The target is a carrier domain-containing protein from Streptomyces.

Target sequence: MRTYTAADFQKNVDACVGVDDAVVFDESNLEVEFTDLGLDSLAVYELFTRLEEDLGFPIPDEDIDNLKTLGAVLKYVEGRLAEAR

Starting binder: NIIREIFEILLELAREVERARKRGDKKELKKILRELFEFSRELKRIVRELREEGDDDEDIRDIEFARFLILEQIRIVRKALREQ

Computed backbone of the complex, before any changes:
């Protein structure tokens, strides 16, 4: 089973934001909402679009709208990867 | 002037989305999707510059509205990419 880690997510975040908007994820902010970290809806949609490319499956917009923290994303991805045979 | 230019670009992108969607051209849709994200980042940078200069709240509101419209186009493109 493939895994998707916080480091994989961080690489996509770094690609989507400039130096002045940098966000570094660690255990202390896994449950902080993206908007509270300075990531607006457009940045979030770009991150999920890149995530889809990395994982090879689509993520419905309603799931994107409900996945507000990195912790939630990691759990979601783990579940989707477990469903893939 | 910059506001007019922004909305003219947005209108052209929306036209490109409609054409690509009607043709089922997924390669073009993916290209436009990246362009929409790039445009949004450019607009965010412009808003930051305006705020640093203590500039007109009306221009900032107009640009943020344009960014909202970009998100709507992104949703349209993503929906089209999931369909056939």
């Amino acid at each position: 089973m493939r895994t998707y880690t916080a480091a994989d997510f961080q690489k996509n975040v770094d690609a989507c934001v400039g130096v002045d908007d940098a966000v570094v994820f660690d255990e202390s902010n896994l449950e902080v909402e993206f908007t509270d970290l300075g990531l607006d809806s457009l940045a979030v949609y770009e991150l999920f679009t890149r995530l889809e490319e990395d994982l090879g499956f689509p993520i419905p917009d309603e799931d994107i709208d409900n996945l507000k923290t990195l912790g939630a994303v990691l759990k979601y991805v783990e579940g989707r990867l477990a469903e893939a045979r | 002037n910059i506001i007019r230019e922004i909305f003219e670009i947005l209108l052209e992108l929306a036209r490109e989305v409609e054409r690509a969607r009607k043709r089922g051209d997924k390669k073009e849709l993916k290209k436009i999707l990246r362009e929409l994200f790039e445009f949004s980042r450019e607009l965010k940078r412009i808003v930051r510059e305006l705020r640093e200069e203590g500039d007109d709240d009306e221009d900032i509101r107009d640009i943020e509205f344009a960014r909202f419209l970009i998100l709507e186009q992104i949703r349209i493109v993503r929906k089209a990419l999931r369909e056939q």

All structures and binding outcomes here were computed, and none has been checked by experiment.

## Step 1: Arg75Leu + Arg82Gln

The starting binder was the first reference, the design to beat. On its third helix, Arg75 packed against and hydrogen-bonded to target Tyr45 and formed a salt bridge with Asp65, while Arg82 touched target Pro58 and paired with Asp61.

The outcome was a predicted gain in binding, and this variant became the reference. Leu75 still packed on Tyr45, and Gln82 stayed against Pro58 while hydrogen-bonding to the Ile59 backbone. The lost salt bridges were apparently dispensable, perhaps because exposed ion pairs compete with water and leucine suits an aromatic neighbour.

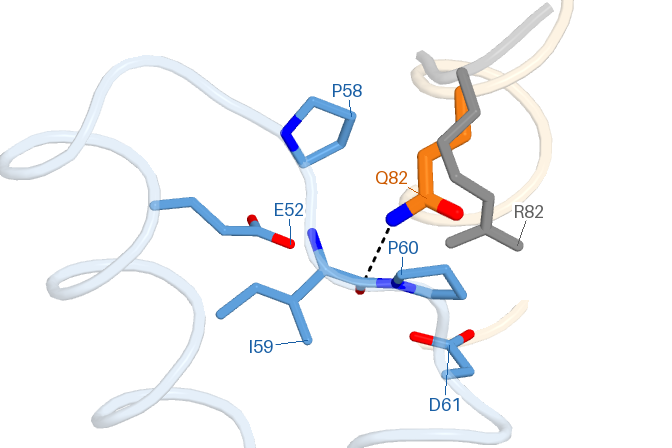
Arg82Gln near target Glu52, Pro58, Ile59 and Asp61, with the old side chain gray, the new one orange and target residues blue. Dashes in these pictures mark polar contacts in a single prediction; some don't hold up in repeat predictions, and the text doesn't count them.

## Step 2: Ser40Phe + Arg41Leu + Leu71Phe

Binder Ser40, on the second helix, and Leu71, on the third, both touched target Leu42, with Leu71 also reaching Tyr45. Binder Arg41 paired with target Glu46, close to the like-charged Arg50.

This variant was predicted to bind far more loosely, with no reliable placement on the target. The added rings may have crowded Leu42, though removing the Glu46 partner could also have mattered.

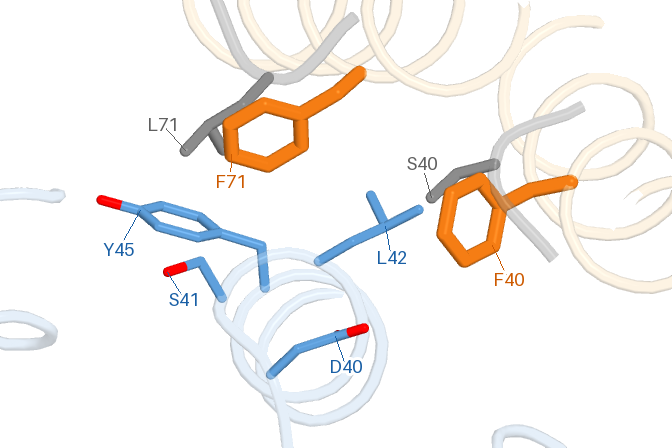
Ser40Phe and Leu71Phe beside target Leu42 and Tyr45.

## Step 3: Leu71Ala + Ile74Gln

Binder Leu71 lay against target Leu42 and Tyr45, and nearby Ile74 only grazed Leu42.

Compared with the reference, modelled affinity was much lower. No dependable complex emerged. Shortening one hydrophobic side chain and making another polar probably left Leu42 poorly covered.

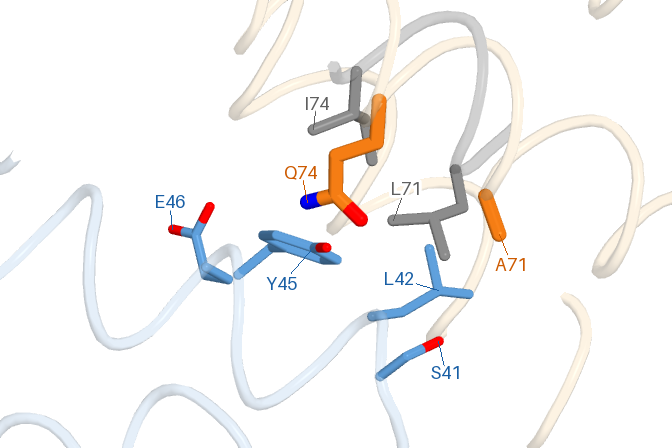
Leu71Ala and Ile74Gln near target Leu42 and Tyr45.

## Step 4: Asp62Ala + Lys79Ala

Neither of these third-helix binder residues contacted the target consistently.

The substitutions made predicted binding essentially no different, so the reference stayed. The alanines also made no lasting contact, suggesting that the interface needed neither charge.

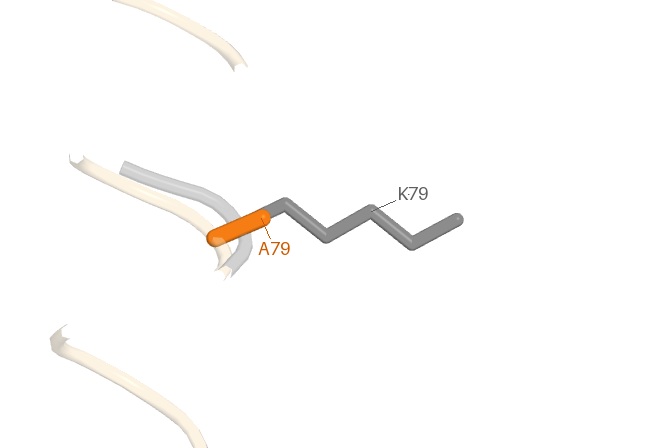
Lys79Ala, with no target residue close enough to draw.

## Step 5: Leu33Pro + Arg78Met

Binder Leu33, in the second helix, brushed target Thr49. Binder Arg78 paired with target Glu52 and Asp61 and hydrogen-bonded to Thr49 and the Ile59 backbone.

With these introduced, the prediction was much looser binding, without a trustworthy pose. Methionine cannot reproduce arginine's polar network, and proline disrupts helices, so either could have been responsible.

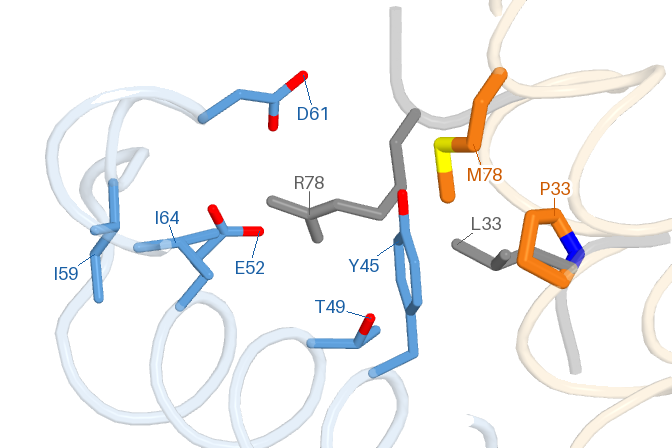
Leu33Pro and Arg78Met near target Thr49, Glu52, Ile59 and Asp61.

## Step 6: Phe37Arg + Arg41Glu + Leu75Phe

Binder Phe37, on the second helix, rested on target Tyr45, Glu46 and Thr49. Binder Arg41 paired with Glu46, and Leu75 met Tyr45.

The resulting binder was expected to grip far less firmly than the reference, and its position was uncertain. Plausibly Glu41 repelled target Glu46, while the other substitutions disturbed packing around Tyr45.

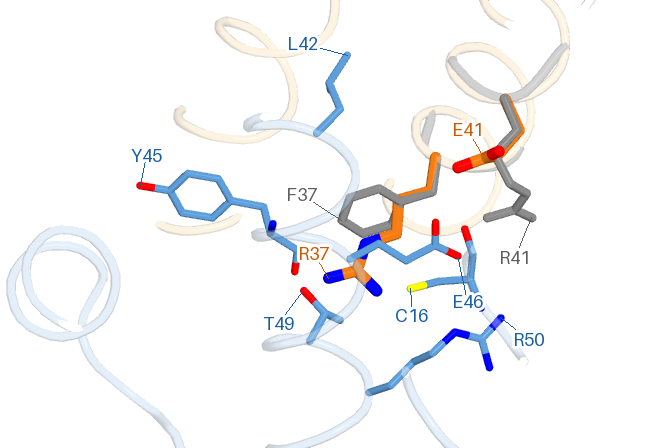
Phe37Arg and Arg41Glu laid onto the reference pose near target Tyr45, Glu46, Thr49 and Arg50.

## Step 7: Asn1Ser + Arg48Lys

The binder's terminal Asn1 had no steady target contact, while Arg48, on the second helix, paired with Asp21 in a target loop.

The outcome was no real change in computed binding, and neither substitution was kept. Ser1 stayed uninvolved, and Lys48 paired with Asp20 instead. One acidic neighbour apparently served as well as the other.

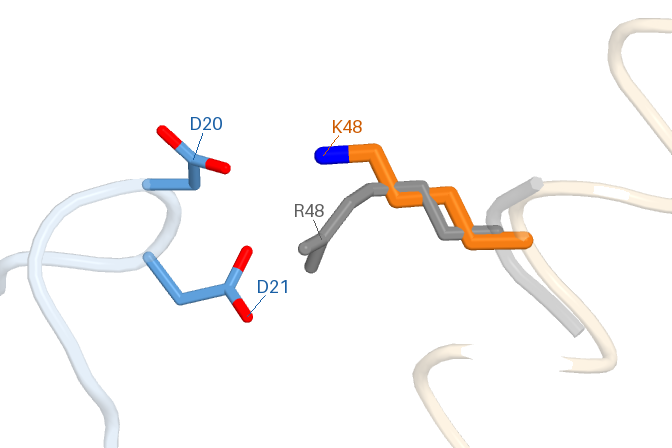
Arg48Lys beside target Asp20 and Asp21.

## Step 8: Phe37Leu + Leu71Tyr

Both binder residues touched target Tyr45, with Phe37 extending to Glu46 and Thr49, and Leu71 to Leu42.

This variant was modelled to bind much more loosely and had no convincing pose. Although an aromatic and an aliphatic residue remained, their places were exchanged, suggesting that local shape mattered beyond overall hydrophobicity.

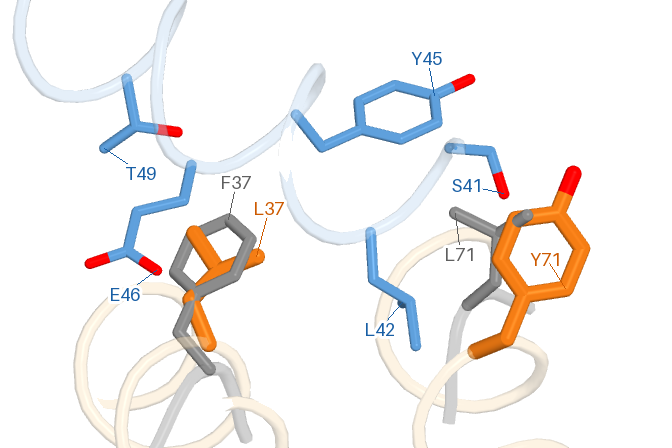
Phe37Leu and Leu71Tyr around target Leu42, Tyr45, Glu46 and Thr49.

## Step 9: Ser40Tyr + Leu71Trp

Binder Ser40 and Leu71 both bordered target Leu42.

Predicted affinity fell far below that of the reference, and the binder could not be placed reliably. As in step 2, large rings may simply not have fitted around Leu42.

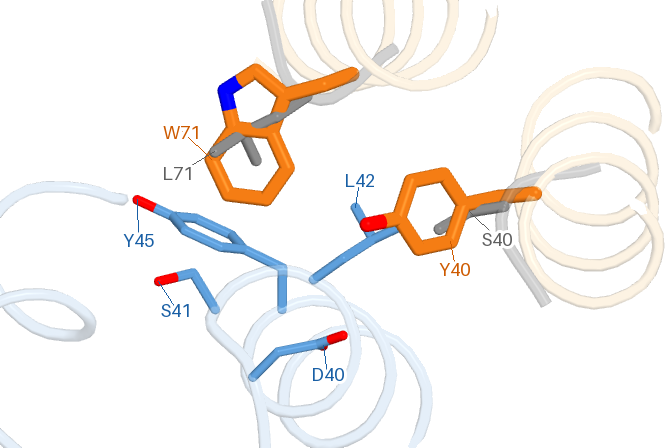
Ser40Tyr and Leu71Trp near target Leu42 and Tyr45.

## Step 10: Glu12Ser + Arg34Ala + Arg48Asn

Binder Glu12, on the first helix, and Arg34, on the second, had no persistent target contacts. Binder Arg48 paired with target Asp21.

Together the substitutions made predicted binding stronger, and all were carried into the new reference. Ser12 and Ala34 remained out of contact, Asn48 only skimmed Asp21, and binder Lys44 lost its own salt bridge to Asp21. These contacts do not explain the gain.

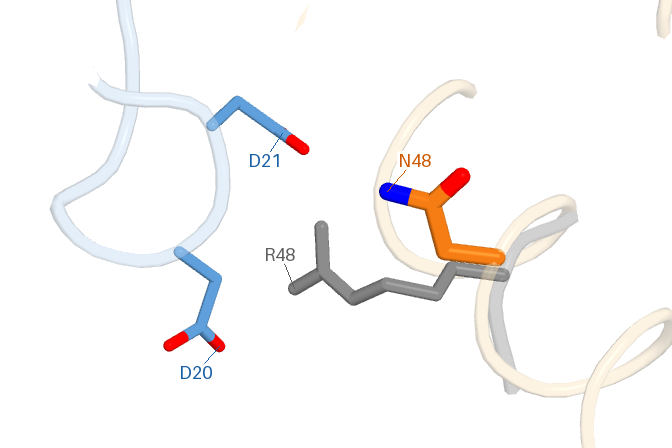
Arg48Asn beside target Asp20 and Asp21.

## Step 11: Ser40Tyr + Arg41Phe

Binder Ser40 sat against target Leu42, and Arg41 paired with target Glu46.

Introducing the aromatic residues led to far looser computed binding and no well-defined complex. Leu71 was intact this time, so crowding at position 40, loss of the Glu46 salt bridge, or both seemed the likely cause.

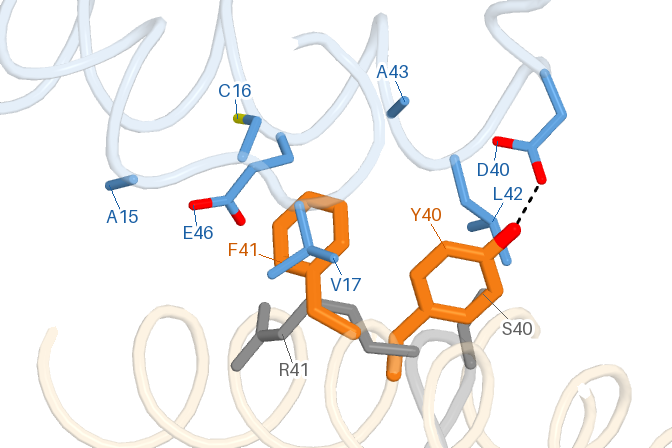
Ser40Tyr and Arg41Phe near target Cys16, Leu42 and Glu46.

## Step 12: Arg67Tyr + Leu71Gln

Binder Arg67, on the third helix, paired with target Asp40 and leaned on Leu42. Binder Leu71 spanned Leu42 and Tyr45.

This yielded a binder predicted to grip much less firmly than the reference. Tyr67 touched Leu42 and hydrogen-bonded to Asp40, which also gained binder Lys44 as a partner. Gln71 touched Leu42 and hydrogen-bonded to target Ser41, but no longer reached Tyr45, and binder Ser40 left Leu42. The new polar contacts apparently could not replace the original packing.

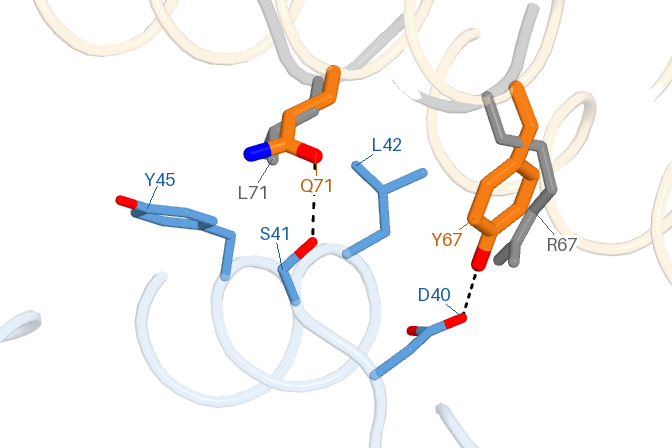
Arg67Tyr and Leu71Gln near target Asp40, Ser41, Leu42 and Tyr45.

## Step 13: Ser40Ala + Glu52Arg

Binder Ser40 touched target Leu42, whereas binder Glu52, farther along the second helix, had no regular target partner.

The outcome was a gain in modelled binding, making this the reference. Ala40 kept the Leu42 contact, Arg52 formed a salt bridge with target Asp20, and binder Arg41 now packed against Glu46. Alanine is small, nonpolar and helix-favoring, and arginine complements the acidic loop, so either could have helped.

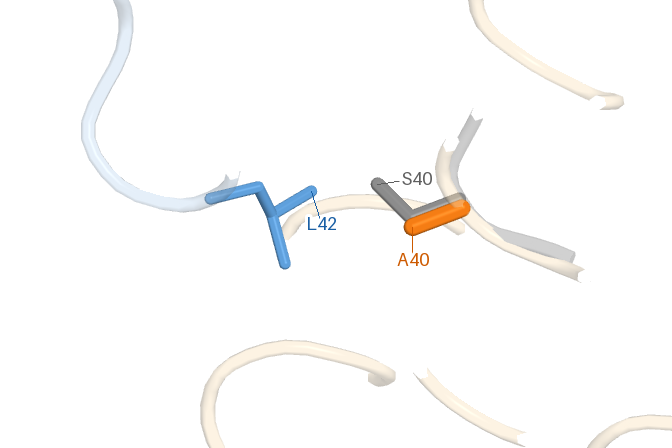
Ser40Ala against target Leu42.

## Step 14: Lys31Ile + Ile46Ala

Neither of these second-helix binder residues engaged the target steadily.

The variant was predicted to bind about as well as the reference and was not adopted. The replacements also stayed clear of the target, which probably explained the indifference.

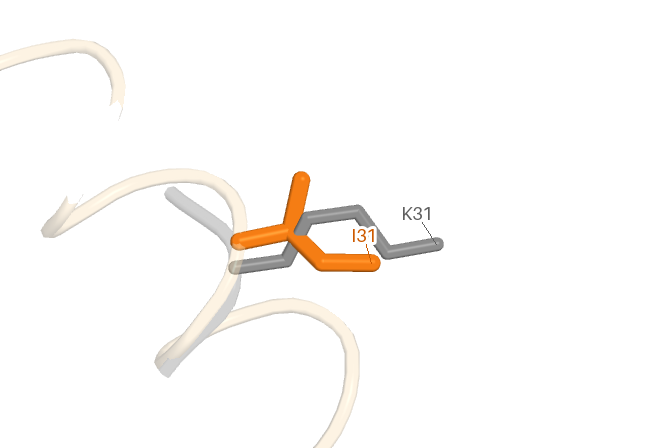
Lys31Ile, with no target residue within drawing range.

## Step 15: Lys79Ala + Glu83Ala

Binder Lys79 and Glu83, near the C-terminus, lacked stable target contacts.

Computed affinity was roughly the same as that of the reference, which was retained. Neither alanine found a partner, again suggesting that these charges lay outside the interface.

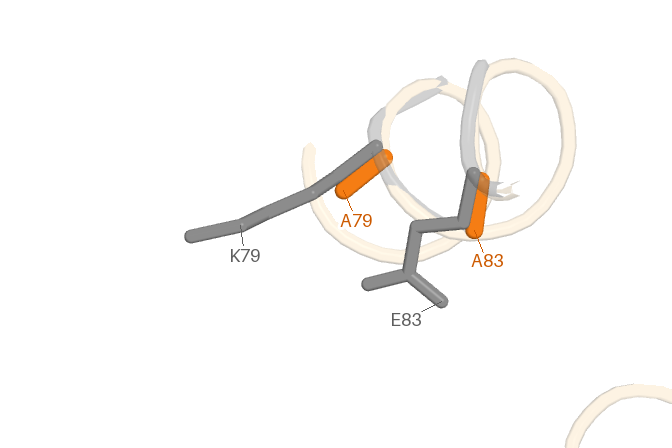
Lys79Ala and Glu83Ala, with no target residue near enough to show.

## Step 16: Arg67Lys + Leu75Gly

Binder Arg67 contacted target Asp40 and Leu42, and Leu75 rested on Tyr45.

The pair made predicted binding much weaker. Lys67 preserved arginine's contacts, but Gly75 lost Tyr45. Elsewhere, binder Lys44 regained Asp21 and Leu71 touched target Ser41, while Arg41 stopped packing on Glu46. Glycine was the likelier culprit, since it removes the side chain and loosens helices, though it was not tested alone.

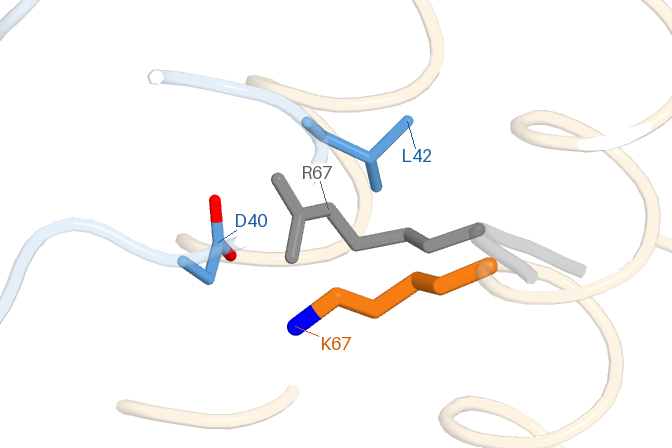
Arg67Lys beside target Asp40 and Leu42.

## What the target wants

The best design came from step 13 and carried Glu12Ser + Arg34Ala + Ser40Ala + Arg48Asn + Glu52Arg + Arg75Leu + Arg82Gln. It was predicted to bind far better than the starting binder, with a confidently modelled interface.

Final binder: NIIREIFEILLSLAREVERARKRGDKKELKKILAELFEFARELKRIVNELRREGDDDEDIRDIEFARFLILEQILIVRKALQEQ

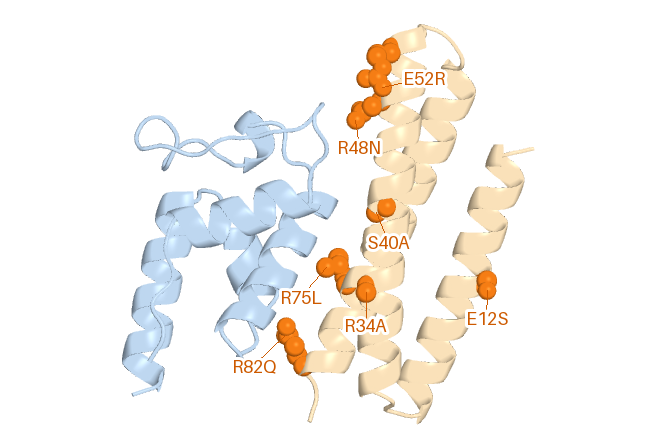
The final complex, with the target pale blue, the binder pale orange and the substituted side chains as orange spheres.

The predictions favored close packing on the target helix bearing Leu42 and Tyr45, with an aromatic Phe37, a small Ala40, and aliphatic Leu71 and Leu75 on the binder. Around this centre, they favored positive charges facing the target's acids: Arg41 toward Glu46, Arg52 toward Asp20, Arg67 toward Asp40, and Arg78 toward Glu52 and Asp61. Neutral amides sufficed at the edges, where binder Asn48 finally hydrogen-bonded to target Asp21, and Gln82 to target Glu52 while touching Pro58.

The predictions argued against large rings at binder position 40, replacing Phe37, Arg41, Leu71 or Arg78, and putting proline or glycine into the contacting helices. Because substitutions always came in groups, these preferences remain inferences about each position.